Mutational analysis of a nanobody designed against an OmpR/PhoB-type domain protein

The target is an OmpR/PhoB-type domain-containing protein from Actinomycetes, and the sequence used may be a single domain of it. The site comprises a helix end, the loop that follows it, and strands leading into the C-terminal tail. The binder is a 112-residue nanobody. All structures and effects on binding reported here come from prediction, not laboratory measurement.

Target sequence: MNVLRLLVVEGRAAPPITADVKEDWVRPPVSKADLMARIAALRARSDVYAVPHVDPVGVLRYGSQSVTVSAIGTAVLSRLAADFGVLVEREELLGLLPGNDGDRNALDLQIMRLRRRIGPLGLGIRTVRGRGYVLVPQSSEETA

Starting nanobody sequence: EVQLVESGGGLVQAGGSLRLSCVASGITISNNIMAWYRQPPGNERDWVATIRGEKLTYADSVKGRFTVSRDNAKNTLYLQMNSLEPEDTATYYCWDLTNNIWGQGTLVTVSS

This is the structural model for those sequences.
Amino acid sequence: MNVLRLLVVEGRAAPPITADVKEDWVRPPVSKADLMARIAALRARSDVYAVPHVDPVGVLRYGSQSVTVSAIGTAVLSRLAADFGVLVEREELLGLLPGNDGDRNALDLQIMRLRRRIGPLGLGIRTVRGRGYVLVPQSSEETA
Amino acid sequence: EVQLVESGGGLVQAGGSLRLSCVASGITISNNIMAWYRQPPGNERDWVATIRGEKLTYADSVKGRFTVSRDNAKNTLYLQMNSLEPEDTATYYCWDLTNNIWGQGTLVTVSS
Repeated sequence: MNVLRLLVVEGRAAPPITADVKEDWVRPPVSKADLMARIAALRARSDVYAVPHVDPVGVLRYGSQSVTVSAIGTAVLSRLAADFGVLVEREELLGLLPGNDGDRNALDLQIMRLRRRIGPLGLGIRTVRGRGYVLVPQSSEETA
Repeated sequence: EVQLVESGGGLVQAGGSLRLSCVASGITISNNIMAWYRQPPGNERDWVATIRGEKLTYADSVKGRFTVSRDNAKNTLYLQMNSLEPEDTATYYCWDLTNNIWGQGTLVTVSS
């Protein structure tokens, strides 16, 4: 279980600027109800954002960010997100493309478009040569 | 402090075996999506294997020779590498995809 942190800001000290979804803050005095609400919100956003999720209307959520994707992109991305971190075979992804666009060029174009769209959320799609694709976090190693 | 520390790399002759360890501290990895990647000299990081729950997946180049496993009591991910080839020469990295944390890597050199 990841360690959730609730920082106590005393007096008139400036509260921290928290970019970490596992971190929040309170300033005493705080009611029990408000404290529990902060803990519940911290728990909920950490759980929801730990793994990418695509809803039926094409909104991808990851971390504290979201983006819309095209209808075709939604089908491919949803399948990749269902097995986040695990290889999905090219043939399976090809089967998700509409009409007669089951060739490799059509899928490669969709993957290219998805990479551009989801990169800002900290997600990448890595190619596994001869096999398919895997949805992964975009690491600092890829940006250096 | 949260970190992943790989160990077990070294110089080995072709046909040999090595067992890599990735010890996690500051987090529990028992239910996390974990992976091994490798970076050959002068190349990009390549996927080696992923463990997610009970599902184990491997790159074709290592299938049948490498085995990933996890010891939850020791909070450690393993990569058993058998029948090593010079093409397996790389820095090997452990990656916790759930927390998006990389280890610092351990160098494996396979000589002919």

Numbering is sequential along each chain and follows no antibody scheme. In the starting model, nanobody CDR1 and CDR2 meet the target loop from Asp83 to Val86, CDR3 lies against target Val136 and Pro137, and the framework reaches target residues including Arg126, Val128 and Arg131. Each round introduces mutations into the parent sequence, meaning the best nanobody so far, and is judged against it.

Round 1. For binding to the target, Arg52Trp/Asn100Phe is predicted to be very harmful. In the parent, Arg52 of CDR2 rests against target Asp83 and Val86 and hydrogen bonds to the backbone of target Phe84, while Asn100 of CDR3 touches target Pro137. The variant has no reliable pose, so its contacts are unknown. Tryptophan lacks the charge and flexible reach of arginine, but either mutation could be responsible.

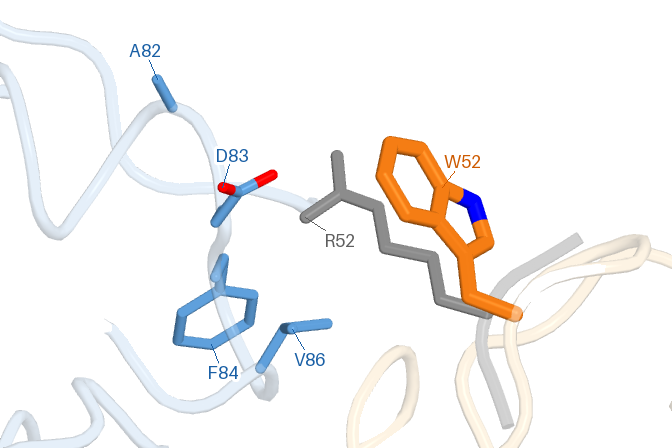
Arg52Trp overlaid on the parent pose near target Ala82, Asp83, Phe84 and Val86, with the old side chain gray, the new one orange and target residues blue. Dashes in these pictures mark polar contacts in a single prediction; the text counts only contacts that most of the models share.

Round 2. If you make Ile33Ser/Leu97Met in this binder, predicted binding drops sharply. Ile33 of CDR1 originally contacts target Phe84, and Leu97 of CDR3 contacts target Val136 and Pro137. The model cannot place the variant with confidence. A small polar serine and a flexible, unbranched methionine may together cover this nonpolar surface poorly.

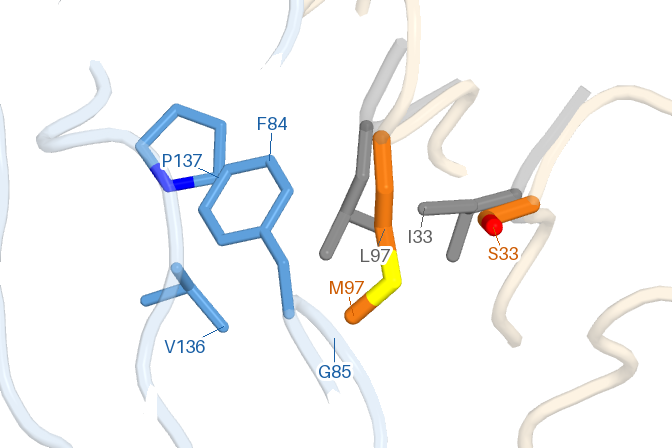
Ile33Ser/Leu97Met overlaid on the parent pose, with target Phe84, Gly85, Val136 and Pro137.

Round 3. With Ile27Leu/Arg52Glu in place, modelled binding is much weaker than for the parent sequence, and no dependable complex forms. Ile27 of CDR1 has no persistent target contact, so Arg52Glu is the likelier cause. Glutamate cannot donate a hydrogen bond to the backbone of target Phe84, and it would bring negative charge close to target Asp83.

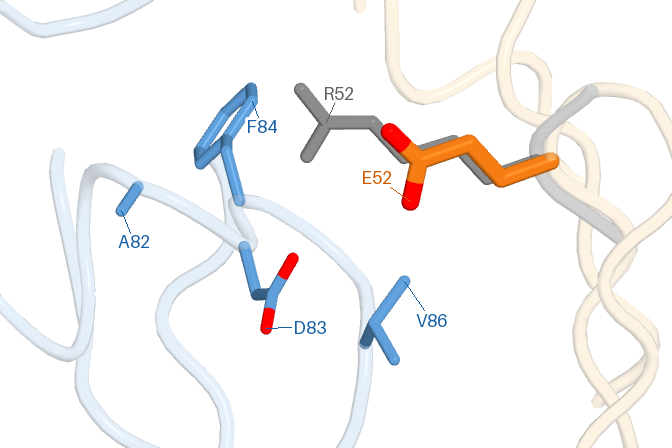
Arg52Glu overlaid on the parent pose beside target Asp83, Phe84 and Val86.

Round 4. For binding to the target, Arg52Tyr/Leu97Trp/Thr98Trp is computed to be severely detrimental. The pose becomes uncertain. Besides losing Arg52, the nanobody gains large rings where Leu97 meets target Val136 and Pro137 and where Thr98 only grazes target Ala50. Crowding in CDR3 is plausible but cannot be separated from the CDR2 change.

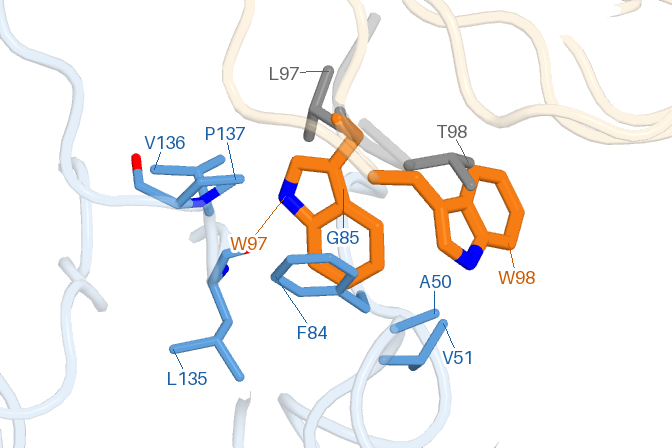
Leu97Trp/Thr98Trp overlaid on the parent pose, with target Ala50, Phe84, Val136 and Pro137.

Round 5. If you make Arg52Phe/Trp95Tyr/Asn100Trp, expected binding goes down steeply, and no convincing pose remains. The phenylalanine side chain cannot reproduce the hydrogen bond of Arg52. In CDR3, tyrosine offers target Val136 and Pro137 a smaller ring than Trp95 does, while position 100 becomes much bulkier beside that same proline. Any of these could contribute.

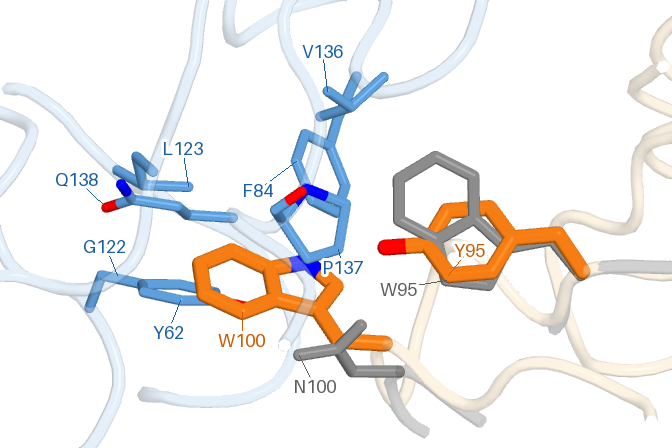
Trp95Tyr/Asn100Trp overlaid on the parent pose near target Val136, Pro137 and Gln138.

Round 6. With Lys55Arg/Leu56Ile in place, predicted binding is stronger than for the parent sequence. In CDR2, Lys55 forms a salt bridge with target Asp83 and touches target Val86, whereas Arg55 keeps only the salt bridge. Position 56 makes no steady contact as either residue. Nearby, nanobody Arg52 gains a hydrogen bond to the backbone of target Ala82. Arginine's broad guanidinium group suits a carboxylate and may help organize this polar cluster, although neither mutation is tested alone. Both are carried forward.

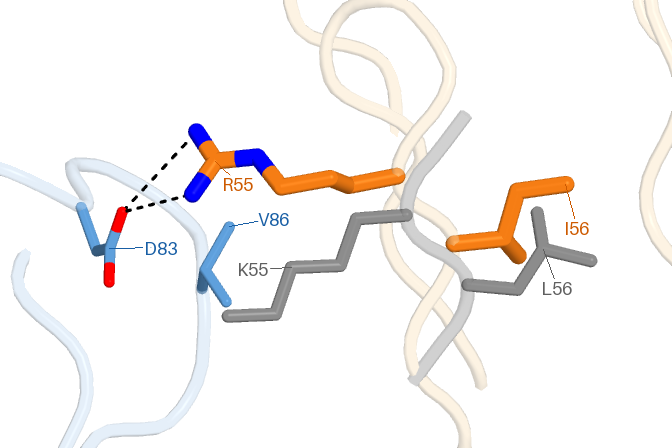
Lys55Arg/Leu56Ile shown with target Asp83 and Val86.

Round 7. For binding to the target, Tyr58Arg/Thr98Pro is predicted to be highly unfavorable, leaving no trustworthy pose. In the new parent, Tyr58 of CDR2 only brushes target Arg131 and Thr98 only brushes target Ala50, so lost contacts explain little. Repulsion between the arginines is possible, as is distortion of the CDR3 backbone by proline.

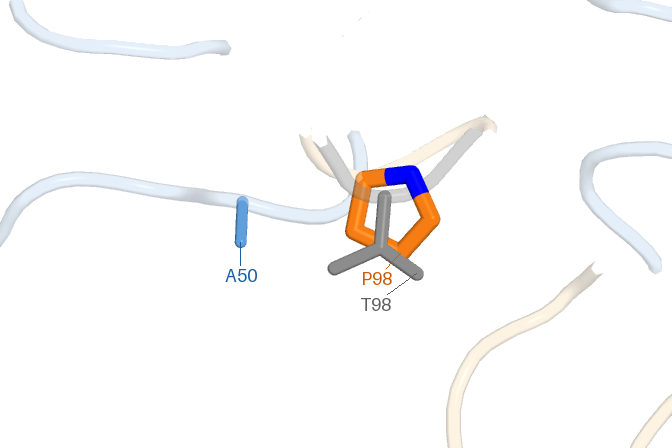
Thr98Pro overlaid on the parent pose beside target Ala50.

Round 8. If you make Leu97Trp/Thr98Ser/Asn100Arg, modelled binding falls a long way. The variant cannot be placed reliably even though Arg52 is retained, so CDR3 changes alone can disrupt the predicted complex. The parent's Leu97 and Asn100 both contact target Pro137, and their larger replacements may not fit there. Thr98Ser alters only a marginal contact.

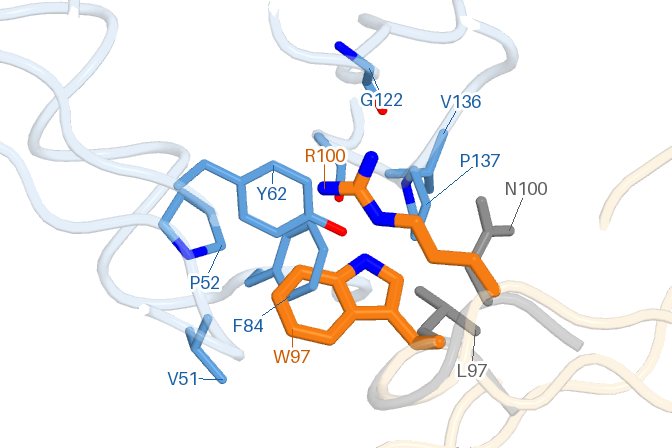
Leu97Trp/Asn100Arg overlaid on the parent pose, with target Phe84, Leu135, Val136 and Pro137.

Round 9. With Arg52His/Tyr58Ile/Leu97Tyr in place, computed binding is far weaker than for the parent sequence, and the pose is unresolved. Histidine is probably too short to reach the backbone of target Ala82 and Phe84 as Arg52 does. Tyrosine at position 97 again presents a ring to target Val136 and Pro137, while the replaced Tyr58 has little contact to lose.

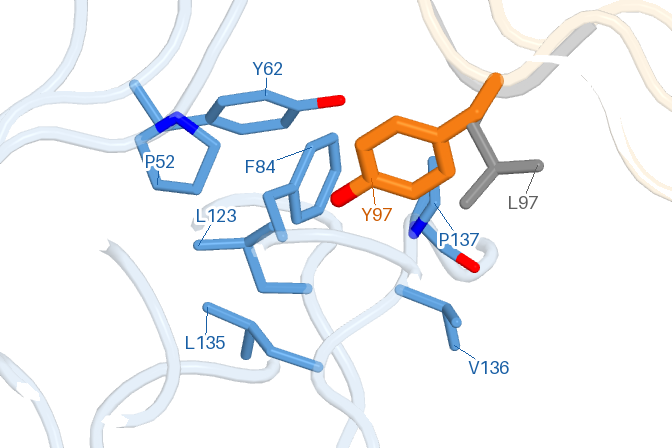
Leu97Tyr overlaid on the parent pose near target Phe84, Leu135, Val136 and Pro137.

Round 10. For binding to the target, Arg52Ala/Arg55Tyr/Asn100Met is expected to be very damaging. No credible pose emerges. The CDR2 mutations remove the positive charges next to target Asp83, along with the groups that form the salt bridge and backbone hydrogen bonds. This is a plausible cause, though the change beside target Pro137 may add to it.

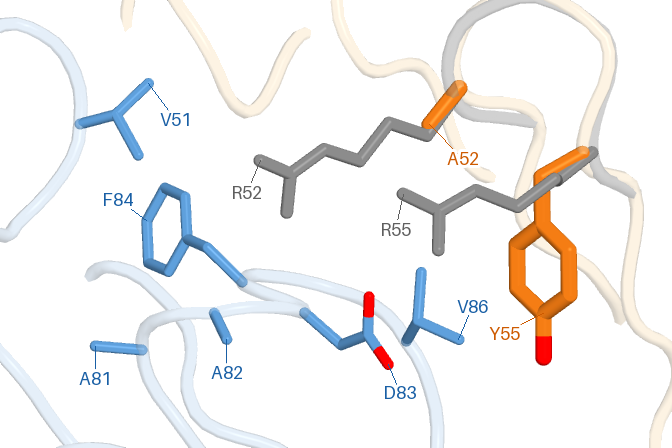
Arg52Ala/Arg55Tyr overlaid on the parent pose, with target Ala82, Asp83, Phe84 and Val86.

Round 11. If you make Arg55Thr/Tyr58Trp/Asn100Ala, predicted binding declines greatly, with no well-defined complex. Threonine cannot replace the salt bridge from Arg55 to target Asp83, alanine offers target Pro137 less surface than Asn100, and tryptophan adds bulk near target Arg131. Their separate effects are unknown.

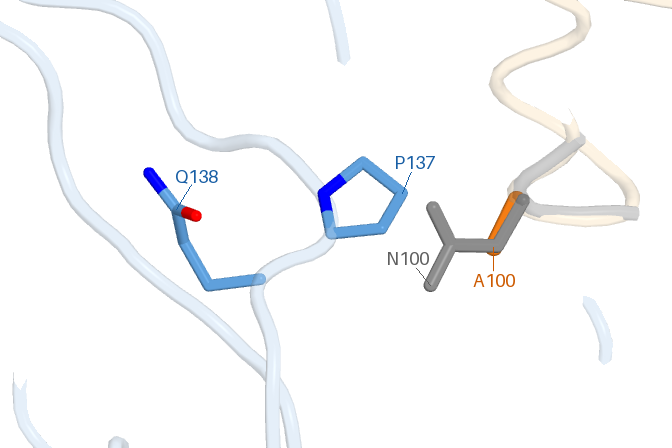
Asn100Ala overlaid on the parent pose beside target Pro137 and Gln138.

Round 12. With Ile33Val/Thr57Asn/Tyr58His in place, modelled binding is weaker than for the parent sequence, although a pose is retained. Val33 still contacts target Phe84 and Asn57 still contacts target Val86, but His58 loses the faint touch on target Arg131. Elsewhere in the nanobody, Trp47 trades target Val128 for Val86, and Leu97 gains target Phe84. Nanobody Tyr37 and Arg52 no longer pack against target Arg126 and Asp83, respectively. The pattern suggests that the binder shifts into a less favorable fit.

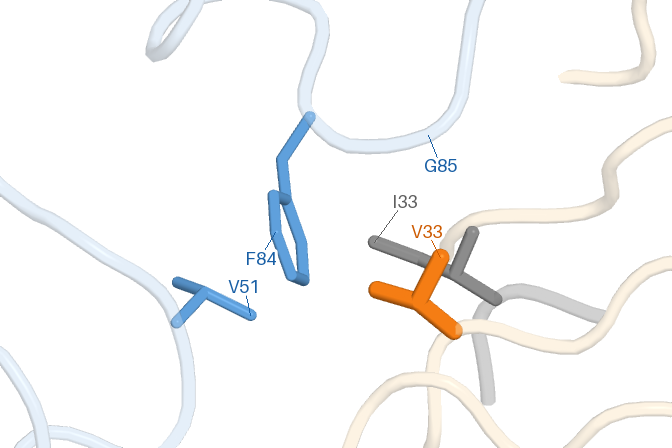
Ile33Val shown with target Val51, Phe84 and Gly85.

Round 13. For binding to the target, Thr50His/Arg52Leu/Asn100Asp is computed to be strongly harmful. The model finds no dependable arrangement. In the parent, Thr50 of CDR2 hydrogen bonds to the backbone of target Gly85 and lies against target Gly85 and Val86, where histidine may be too large. Leucine cannot supply the hydrogen bonds of Arg52, and aspartate puts a charge beside nonpolar target Pro137.

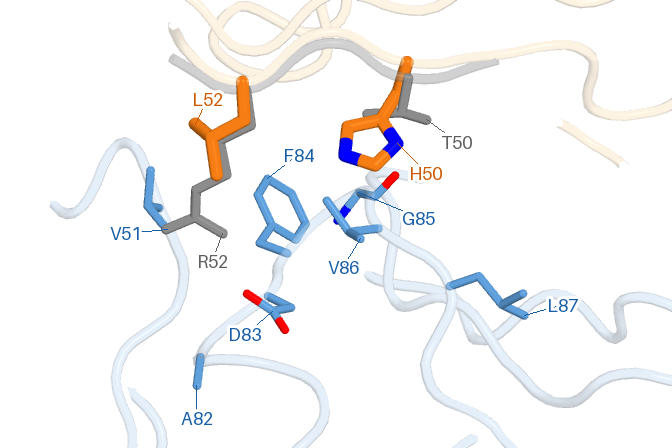
Thr50His/Arg52Leu overlaid on the parent pose along target Ala82 to Leu87.

Round 14. If you make Ile33Val/Tyr58His/Leu97Phe, expected binding goes down sharply, and the pose is lost. The mutations at positions 33 and 58 permit a pose in round 12, which points to phenylalanine fitting poorly where Leu97 meets target Val136 and Pro137. The comparison is imperfect because that round also includes Thr57Asn.

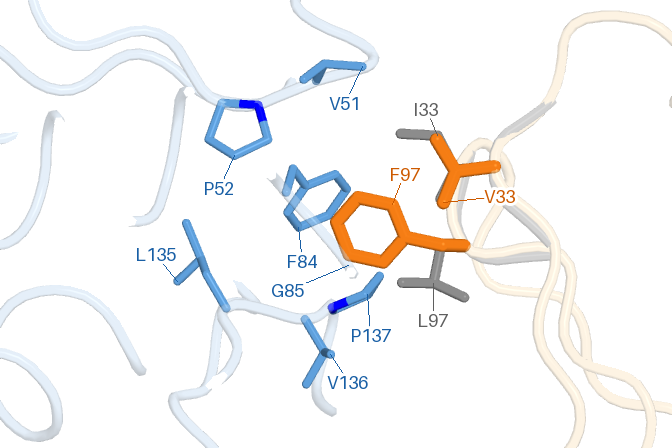
Ile33Val/Leu97Phe overlaid on the parent pose, with target Phe84, Gly85, Val136 and Pro137.

Round 15. With Gly26Thr/Gly53Asp/Leu97Ile in place, predicted binding is stronger than for the parent sequence. Ile97 keeps the contact with target Pro137 and exchanges target Val136 for Phe84 and Gly85, while nanobody Thr50 stops packing against target Gly85. Branching nearer the backbone may let isoleucine bridge the target loop and strand without extra bulk. Positions 26 in CDR1 and 53 in CDR2 make no steady contact before or after, but replacing glycines could stiffen those loops, so the credit cannot be assigned. All three mutations are carried forward.

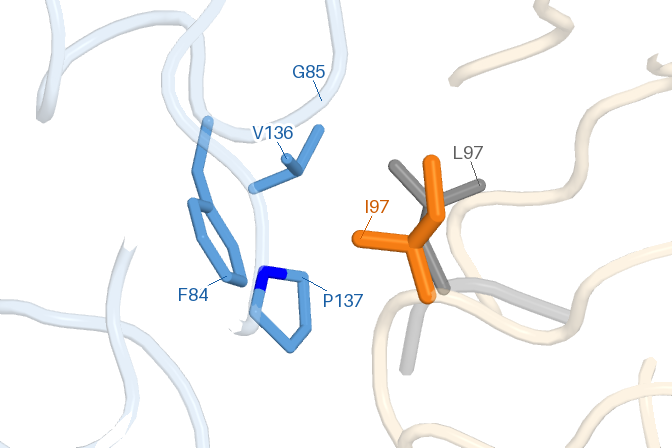
Leu97Ile shown with target Phe84, Gly85, Val136 and Pro137.

Round 16. For binding to the target, Arg52Val/Ile97Leu is predicted to be very detrimental, and no reliable pose results. The reversion removes the isoleucine that spans target Phe84, Gly85 and Pro137, but leucine supports a pose in earlier parents. The likelier cause is valine, whose side chain cannot hydrogen bond to target Ala82 and Phe84.

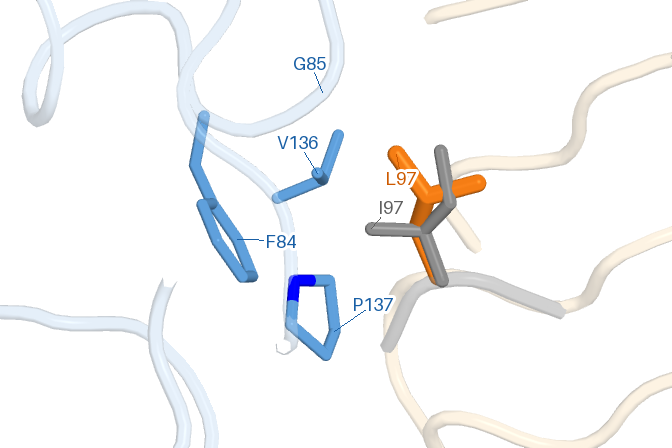
Ile97Leu overlaid on the parent pose near target Phe84, Gly85, Val136 and Pro137.

The best design overall is that of round 15, which carries Gly26Thr/Gly53Asp/Lys55Arg/Leu56Ile/Leu97Ile. Its predicted binding is far better than that of the starting nanobody, and its interface is modelled with moderate confidence.

Final nanobody sequence: EVQLVESGGGLVQAGGSLRLSCVASTITISNNIMAWYRQPPGNERDWVATIRDERITYADSVKGRFTVSRDNAKNTLYLQMNSLEPEDTATYYCWDITNNIWGQGTLVTVSS

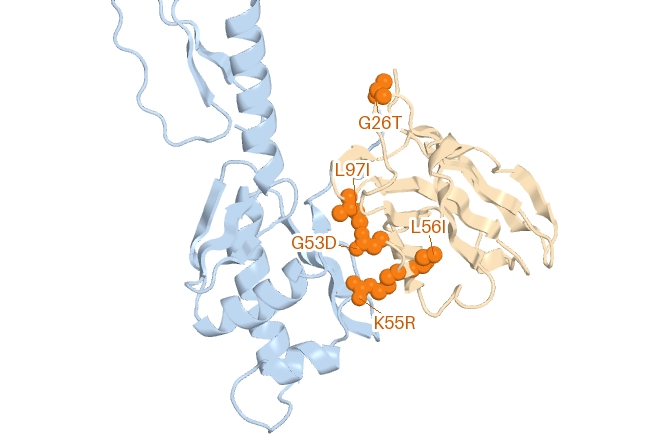
The whole final complex, with the target pale blue, the nanobody pale orange and side chains that differ from the start as orange spheres.

The predictions favor positively charged hydrogen bond donors in CDR2, with Arg52 reaching the backbone of target Ala82 and Phe84 and Arg55 pairing with target Asp83. Every variant lacking Arg52 scores far below its parent in the model, though each carries other mutations too. A small polar Thr50 suits the backbone of target Gly85.

The nonpolar surface of target Phe84, Val136 and Pro137 is best served in these models by Ile33, Trp95 and a compact, branched Ile97, with Asn100 retained at its edge. The nanobody framework, which is not varied, completes the interface: Tyr37 and Arg45 meet target Arg126, Trp47 covers target Leu87 and Val128, Asp60 forms a salt bridge with target Arg131, and Trp102 touches target Ser139.

Within the limits of combined mutations, the predictions argue against removing the positive charge at nanobody position 52 or 55, placing aromatic rings at position 97, and replacing Asn100 or Tyr58. They favor conservative refinement of existing contacts over added bulk.